The starting design is an 81-residue minibinder against the HicB family antitoxin of a type II toxin-antitoxin system from Apilactobacillus kunkeei. Structures and outcomes here are all computed, so any change in binding is a prediction, not a measurement.

Target sequence: MTQINDKVLYPVVLENEGKDVFVKIPDIEGGFTQGKDVFDAIEMAKDAIGNLLEDIKPNEYPKPSDLDDIDVDDNQKIVYVDVDMGEFRRKHPRTVRRNVTIPEYLNVMAKNKKVNVSKVLSDALEEKLIK

Starting binder: SEKLKKEVKKLIKEQYKKLDELIKIAEERGLEGYLQIKPGNTEAPIDADLPDEDYDLGLKIRVTAKIINILEPVLEVLERQ

Folding the sequences together gives this model.
């Protein structure tokens, strides 16, 4: 069974600031965003969680805080937001590691010139596969 | 709020300092491709032929750049309030 249940749930603090709803995700470094209303702010929170966690191994995700441990001001509200990281990764293509074989003389030249072979490969594949 | 604005400003400054330190390490290791990973280009490829420690450095640079990329638009909106 290779299906991984990679779903996360984080408390999210919402705060009205002028025309916008600002988002703070206390457990995630850099977890700030904003939306034009509550619905948009929650969607932006999901996107921020997805983007910030996608390069982290699931066993290294930040532990979500208890709601009781989060101090909220009178102008703030707190809600839980869930993200299916498996779905997020499928919708947001990521770079992967792939072992390839290339002629030795090219490998030596690329190393000596400090060429980013992954970028060369990605550019070539995009040109061949996507116009 | 001024509290939120100051918090976001502080975090951005901390992340840029961290990014500079990580980039300096990449330069010392001869990993010039990592210099392309920045807030405006977080998805620049990381070379899979690198030793694990160098590959992990690239991931740290990417995460740091992503945090900055998310925070700067937030600060911009906060400063307009």
């Amino acid at each position: 069974m290779t299906q991984i249940n990679d779903k996360v749930l984080y408390p999210v603090v919402l705060e009205n600031e002028g025309k916008d709803v600002f988002v703070k995700i206390p457990d995630i470094e850099g977890g700030f965003t904003q939306g034009k209303d509550v619905f948009d702010a929650i969607e932006m929170a999901k996107d921020a969680i997805g983007n910030l966690l996608e390069d982290i191994k699931p066993n290294e995700y930040p532990k979500p805080s208890d709601l009781d441990d989060i101090d909220v001001d009178d102008n703030q509200k707190i809600v839980y937001v869930d993200v299916d990281m498996g779905e997020f990764r499928r919708k947001h293509p990521r770079t992967v590691r792939r072992n390839v074989t290339i002629p030795e003389y090219l490998n030596v030249m690329a190393k000596n010139k400090k060429v980013n072979v992954s970028k060369v490969l990605s550019d070539a594949l995009e040109e061949k596969l996507i116009k | 709020s001024e509290k939120l604005k100051k918090e976001v400003k502080k975090l951005i400054k901390e992340q840029y300092k961290k990014l500079d330190e990580l980039i300096k390490i990449a330069e010392e290791r001869g990993l010039e491709g990592y210099l392309q990973i920045k807030p405006g280009n977080t998805e620049a490829p990381i070379d899979a032929d690198l030793p694990d420690e160098d590959y992990d450095l690239g991931l740290k640079i990417r995460v740091t750049a992503k945090i900055i990329n998310i925070l700067e638009p937030v600060l911009e909106v906060l400063e307009r309030q």

The binder lays helices 1 and 3 across the target's strands. Its L4, V8, L11, L71, V74, V77 and L78 cover the patch around target F22 and F32, while I70 meets target L52. Binder E7 forms a salt bridge with target K24, and K66 with target E54 and D55. Farther along, a binder loop reaches target R97.

## Trial 1: Q15E

If Q to E at position 15 is applied to the binder, binding is predicted to stay flat. In helix 1, Q15 hydrogen bonds to target E29, and glutamate replaces that bond with two neighboring negative charges. New contacts between the binder loop and target V96 and R97 may offset the repulsion. The starting design remains the incumbent.

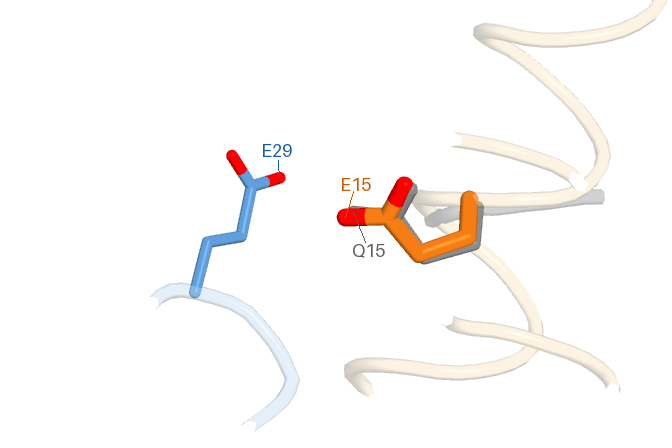
Q15E beside target E29, with the old side chain in gray, the new one in orange and target residues in blue. The close-ups each come from a single predicted structure, whose polar contacts are dashed; the text goes by what most predictions agree on, which may be fewer bonds.

## Trial 2: K66Y

The expected effect of K to Y at position 66 is that binding gets neither stronger nor weaker. This helix 3 lysine bridges to target E54 and D55 and hydrogen bonds to the N51 backbone. Tyrosine gives up the salt bridges, but bonds to N51 and lies against N51 and L52. Ring packing seems a fair exchange for charge pairing here. K66 stays.

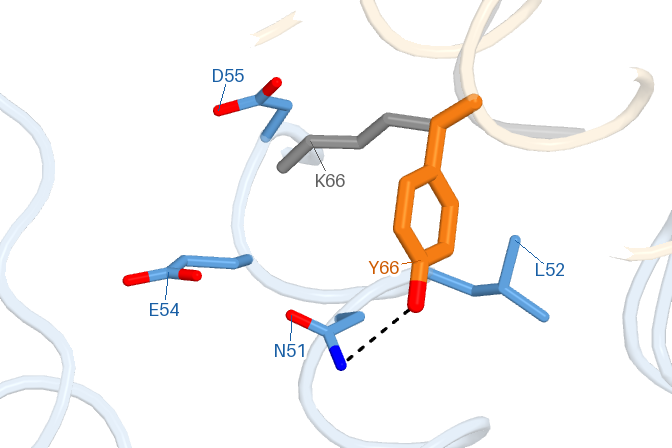
K66Y with target N51, L52, E54 and D55.

## Trial 3: V77A

V to A at position 77 is predicted to be favorable against this target. Both side chains touch target F22 and Q34 from helix 3, and binder S1 adds a backbone hydrogen bond to target E15. Alanine suits a helix better than beta-branched valine and may fit more easily here, though the contacts do not establish that. This becomes the incumbent.

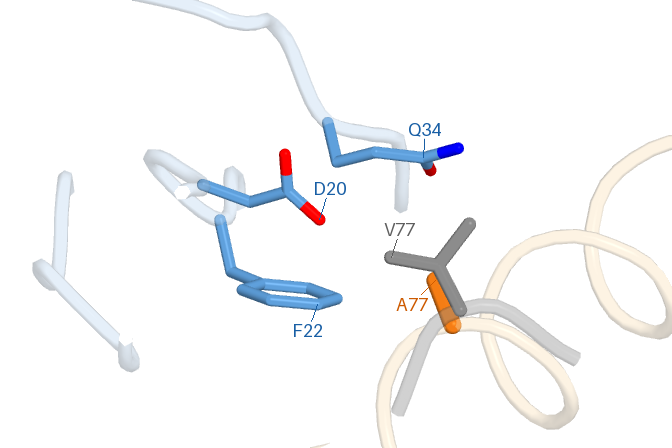
V77A with target D20, F22 and Q34.

## Trial 4: I46M

Checked in silico, I to M at position 46 looks like an upgrade. The loop isoleucine has no lasting target contact. With methionine, the backbones of binder residues 46 and 48 hydrogen bond to that of target R97, binder A48 meets V96 and D49 meets R98, while the new S1 bond disappears. I infer that the unbranched side chain helps the loop settle along this stretch. M46 is carried forward.

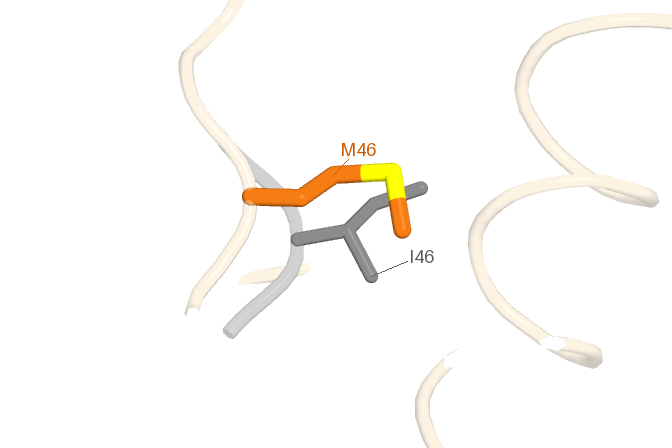
I46M, with no target residue close enough to draw.

## Trial 5: L11G, Q15E, I70L, P73A

If the binder takes L to G at position 11, Q to E at 15, I to L at 70 and P to A at 73, binding is expected to go up. In helix 1, G11 gives up leucine's contact with target F32, and E15 rests against the like-charged target E29. In helix 3, L70 keeps the contact with target L52, and position 73 only grazes Q34 before and after. Binder Q81 loses a bond to the target G18 backbone.

Removing a proline could steady helix 3, but no single mutation can take the credit. Only Q15E has been tried alone, and it was neutral in the starting design. All four enter the incumbent.

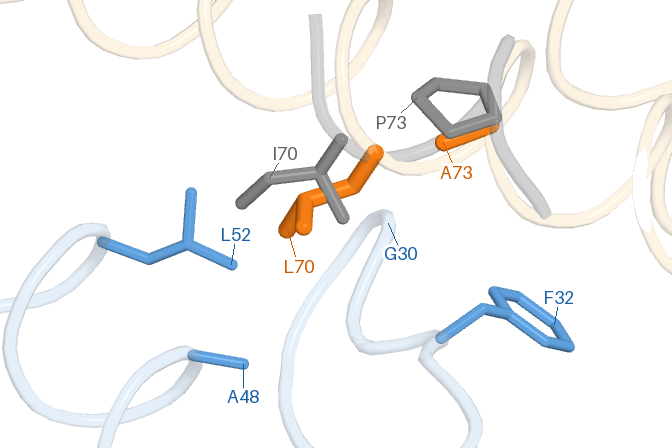
I70L and P73A with target G30, F32, A48 and L52.

## Trial 6: I67M

The likely effect of I to M at position 67 is little change in predicted binding. Either hydrophobic side chain reaches from helix 3 to target E29, G30 and L52, so methionine seems to do the same job. Elsewhere, a salt bridge from binder D49 to target R98 and a contact from V63 to target I56 bring no clear gain. I67 stays.

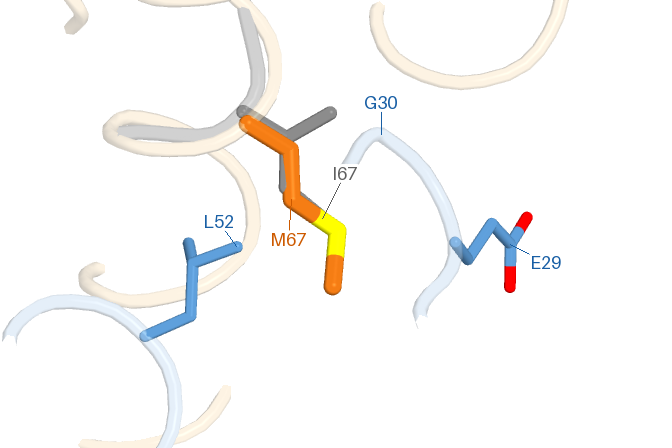
I67M with target E29, G30 and L52.

## Trial 7: L59V

For L to V at position 59, the prediction is no real effect. The shorter side chain still touches target D55 from helix 3. Binder R62 and V63 lose their packing against D55, and binder D56 loses its salt bridge to target K57, which suggests some slack along this edge. The incumbent keeps L59.

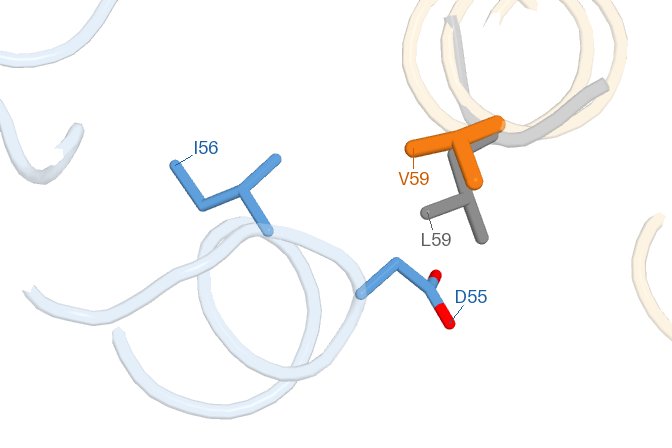
L59V with target D55 and I56.

## Trial 8: D49Y

Checked in silico, D to Y at position 49 looks like a downgrade. The loop aspartate lies against target R98 and hydrogen bonds to both the side chain and backbone of N99. Tyrosine keeps the R98 contact but loses the bonds, and a new contact from binder P45 to target V96 does not make up the difference. A short, acidic acceptor probably suits this basic stretch better than a ring. D49 stays.

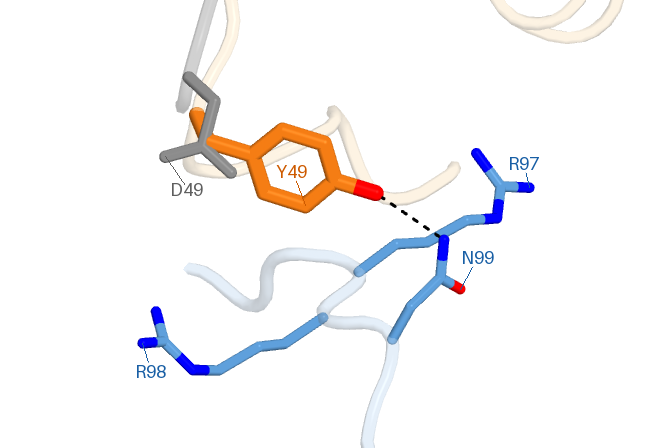
D49Y with target R97, R98 and N99.

## Trial 9: M46N

If M to N at position 46 is applied, predicted binding goes down sharply. The backbone bond from this position to target R97 disappears, and asparagine instead bonds to the target V115 backbone and touches N116. Binder D47 picks up a bond to R97, while E7 loses its packing against target F32, and L59 and R62 lose theirs against D55. The polar residue seems to favor a different arrangement at a cost to both helices. M46 stays.

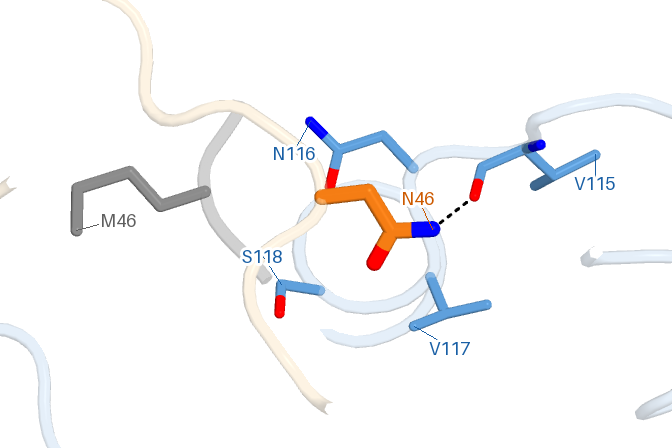
M46N with target V115, N116, V117 and S118, the old binder laid onto the new pose.

## Trial 10: M46W

The predicted effect of M to W at position 46 is that binding gets weaker. Tryptophan also loses the backbone bond to target R97, and finds no lasting contact in its place. Hydrophobicity alone is evidently not enough: methionine beats branched isoleucine, polar asparagine and bulky tryptophan, perhaps because its flexible chain best accommodates the loop's shape. The incumbent is unchanged.

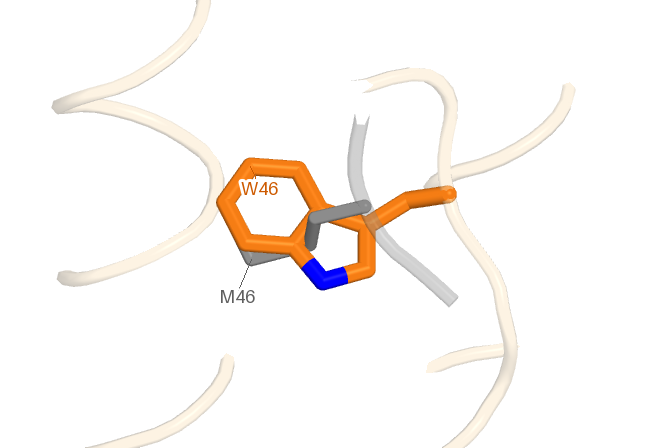
M46W, with the old binder laid onto the new pose and no target residue close enough to draw.

## Trial 11: K18W

K to W at position 18 comes out neutral for predicted binding. The helix 1 lysine forms a salt bridge with target E29, whereas tryptophan makes no persistent target contact. Binder P45 gains a contact with target V96. The bridge may be worth little, as is common for charge pairs exposed to water. K18 stays.

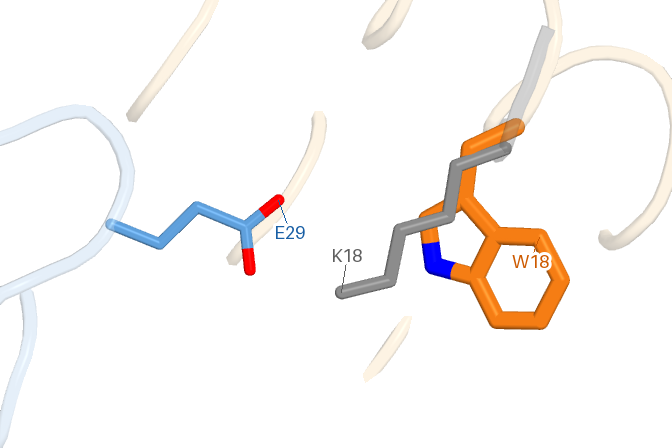
K18W with target E29.

## Trial 12: K66Q, L70A, L71A, L78V

Checked together in silico, K to Q at position 66, L to A at 70 and 71, and L to V at 78 look like a major downgrade. In the incumbent, K66 pairs with target E54 and D55, L70 covers L52, L71 covers F32, and L78 meets E17 and F22. The variant cannot be placed reliably on the target, so its contacts are unknown. Shrinking three leucines plausibly strips helix 3 of its hydrophobic grip, but the blame cannot be divided among the four mutations. None is kept.

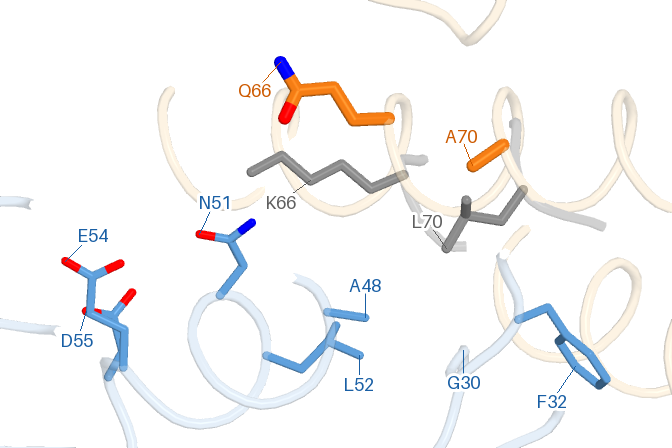
K66Q and L70A with target F32, N51, L52, E54 and D55.

## Trial 13: Q81Y

If Q to Y at position 81 is applied, binding is expected to stay about level. The C-terminal glutamine touches target E17 and F22 and hydrogen bonds to D20 and the K19 backbone. Tyrosine keeps all of that and adds packing against G18 and D20, while binder R80 gains a salt bridge to D20. Extra contact at a chain end, which is often mobile, may count for little. Q81 stays.

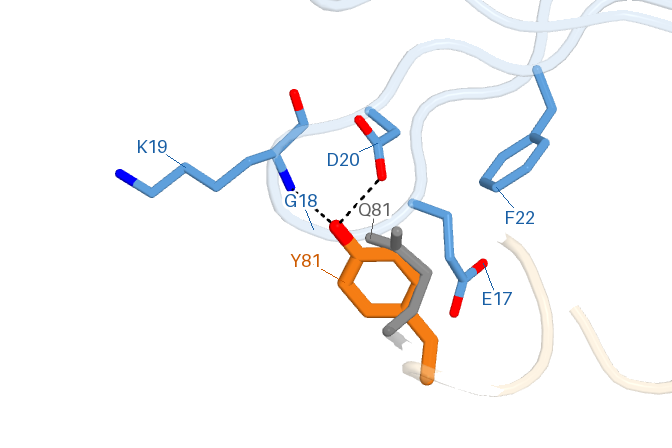
Q81Y with target E17, G18, K19, D20 and F22.

## Trial 14: D47Q

The expected effect of D to Q at position 47 is that binding holds steady. The loop aspartate only brushes target R97, and the longer glutamine rests against it. Closer packing may balance the loss of negative charge near an arginine, or this side chain may simply matter little. D47 stays.

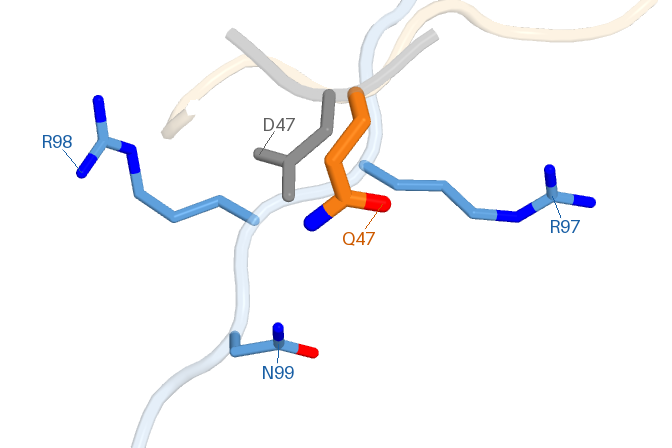
D47Q with target R97, R98 and N99.

## Trial 15: D56P

D to P at position 56 is predicted to be strongly unfavorable. The helix 3 aspartate forms a salt bridge with target K57, and proline makes no lasting target contact. Binder E7 also loses its packing against target F32, as R62 does against D55. The same bridge vanished harmlessly with L59V, so I suspect the larger cost is proline's rigid ring and missing amide hydrogen disturbing the helix. D56 stays.

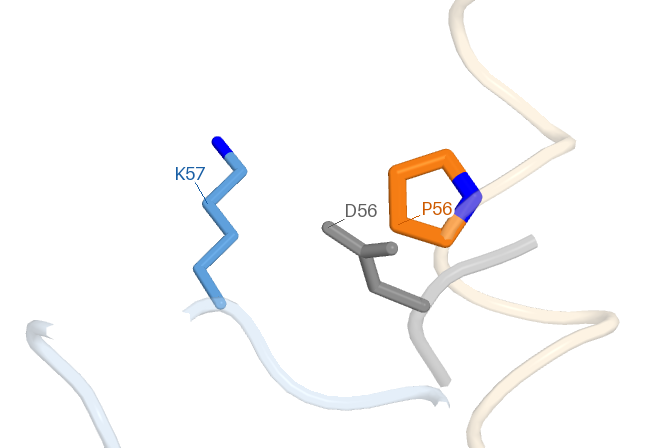
D56P with target K57.

## Trial 16: I23K

Checked in silico, I to K at position 23 looks like an improvement. Neither residue holds a contact with the target from this spot in helix 1, and the only addition is binder P45 against target V96. That contact also appears in neutral and losing variants, so the contacts do not explain the gain. K23 joins the incumbent.

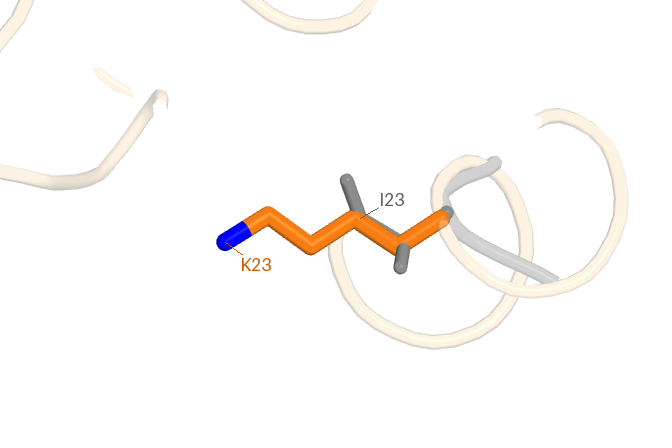
I23K, with no target residue near enough to draw.

## Trial 17: I67L

If I to L at position 67 is applied, predicted binding stays flat. Leucine keeps target G30 and L52 but lets go of E29, and binder E15 and K18 lose their packing and salt bridge with E29, respectively. In exchange, L70 reaches target A48 and L71 reaches G30. As with methionine, a similarly sized hydrophobic residue seems to serve equally well. I67 stays.

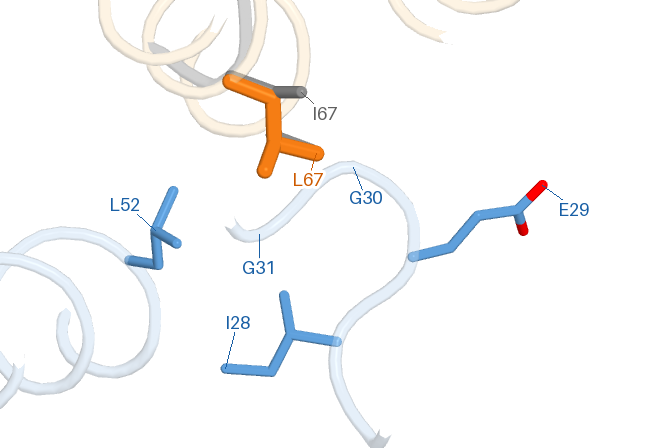
I67L with target I28, E29, G30, G31 and L52.

## What this target wants

The best design is the incumbent from trial 16, carrying L11G, Q15E, I23K, I46M, I70L, P73A and V77A. It is predicted to bind far better than the start, with a confidently modelled interface.

Final binder: SEKLKKEVKKGIKEEYKKLDELKKIAEERGLEGYLQIKPGNTEAPMDADLPDEDYDLGLKIRVTAKIINLLEAVLEALERQ

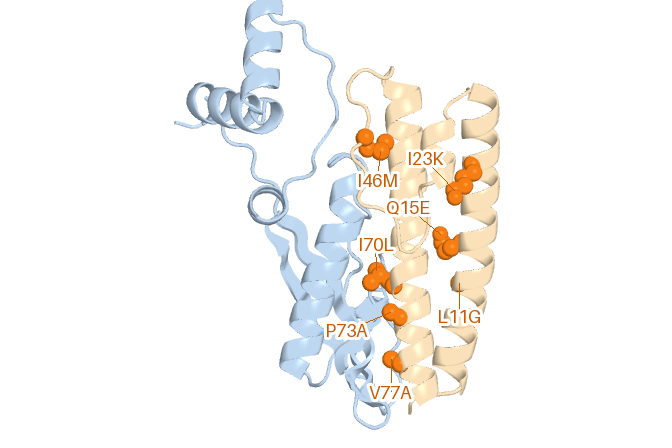
The final complex, with the target in pale blue, the binder in pale orange and side chains that differ from the start as orange spheres.

The predictions favor a hydrophobic face over target F22, F32 and L52, supplied by binder L4, V8, I67, L70, L71, V74 and L78. Position 67 accepts isoleucine, leucine or methionine, and position 77 does better with alanine than valine. They also favor a binder loop lying along target V96 to N99, with flexible methionine at 46, backbone bonds to R97, and aspartate at 49 to hydrogen bond with N99.

The edges are more forgiving: the substitutions tried singly at binder positions 15, 18, 47, 59, 66 and 81 change little, even where salt bridges are lost. Lysine is favored over isoleucine at 23, for reasons that remain unclear. The changes to avoid, on these predictions, are asparagine or tryptophan at 46, tyrosine at 49, proline at 56, and trimming the leucines at 70, 71 and 78 together with replacing K66.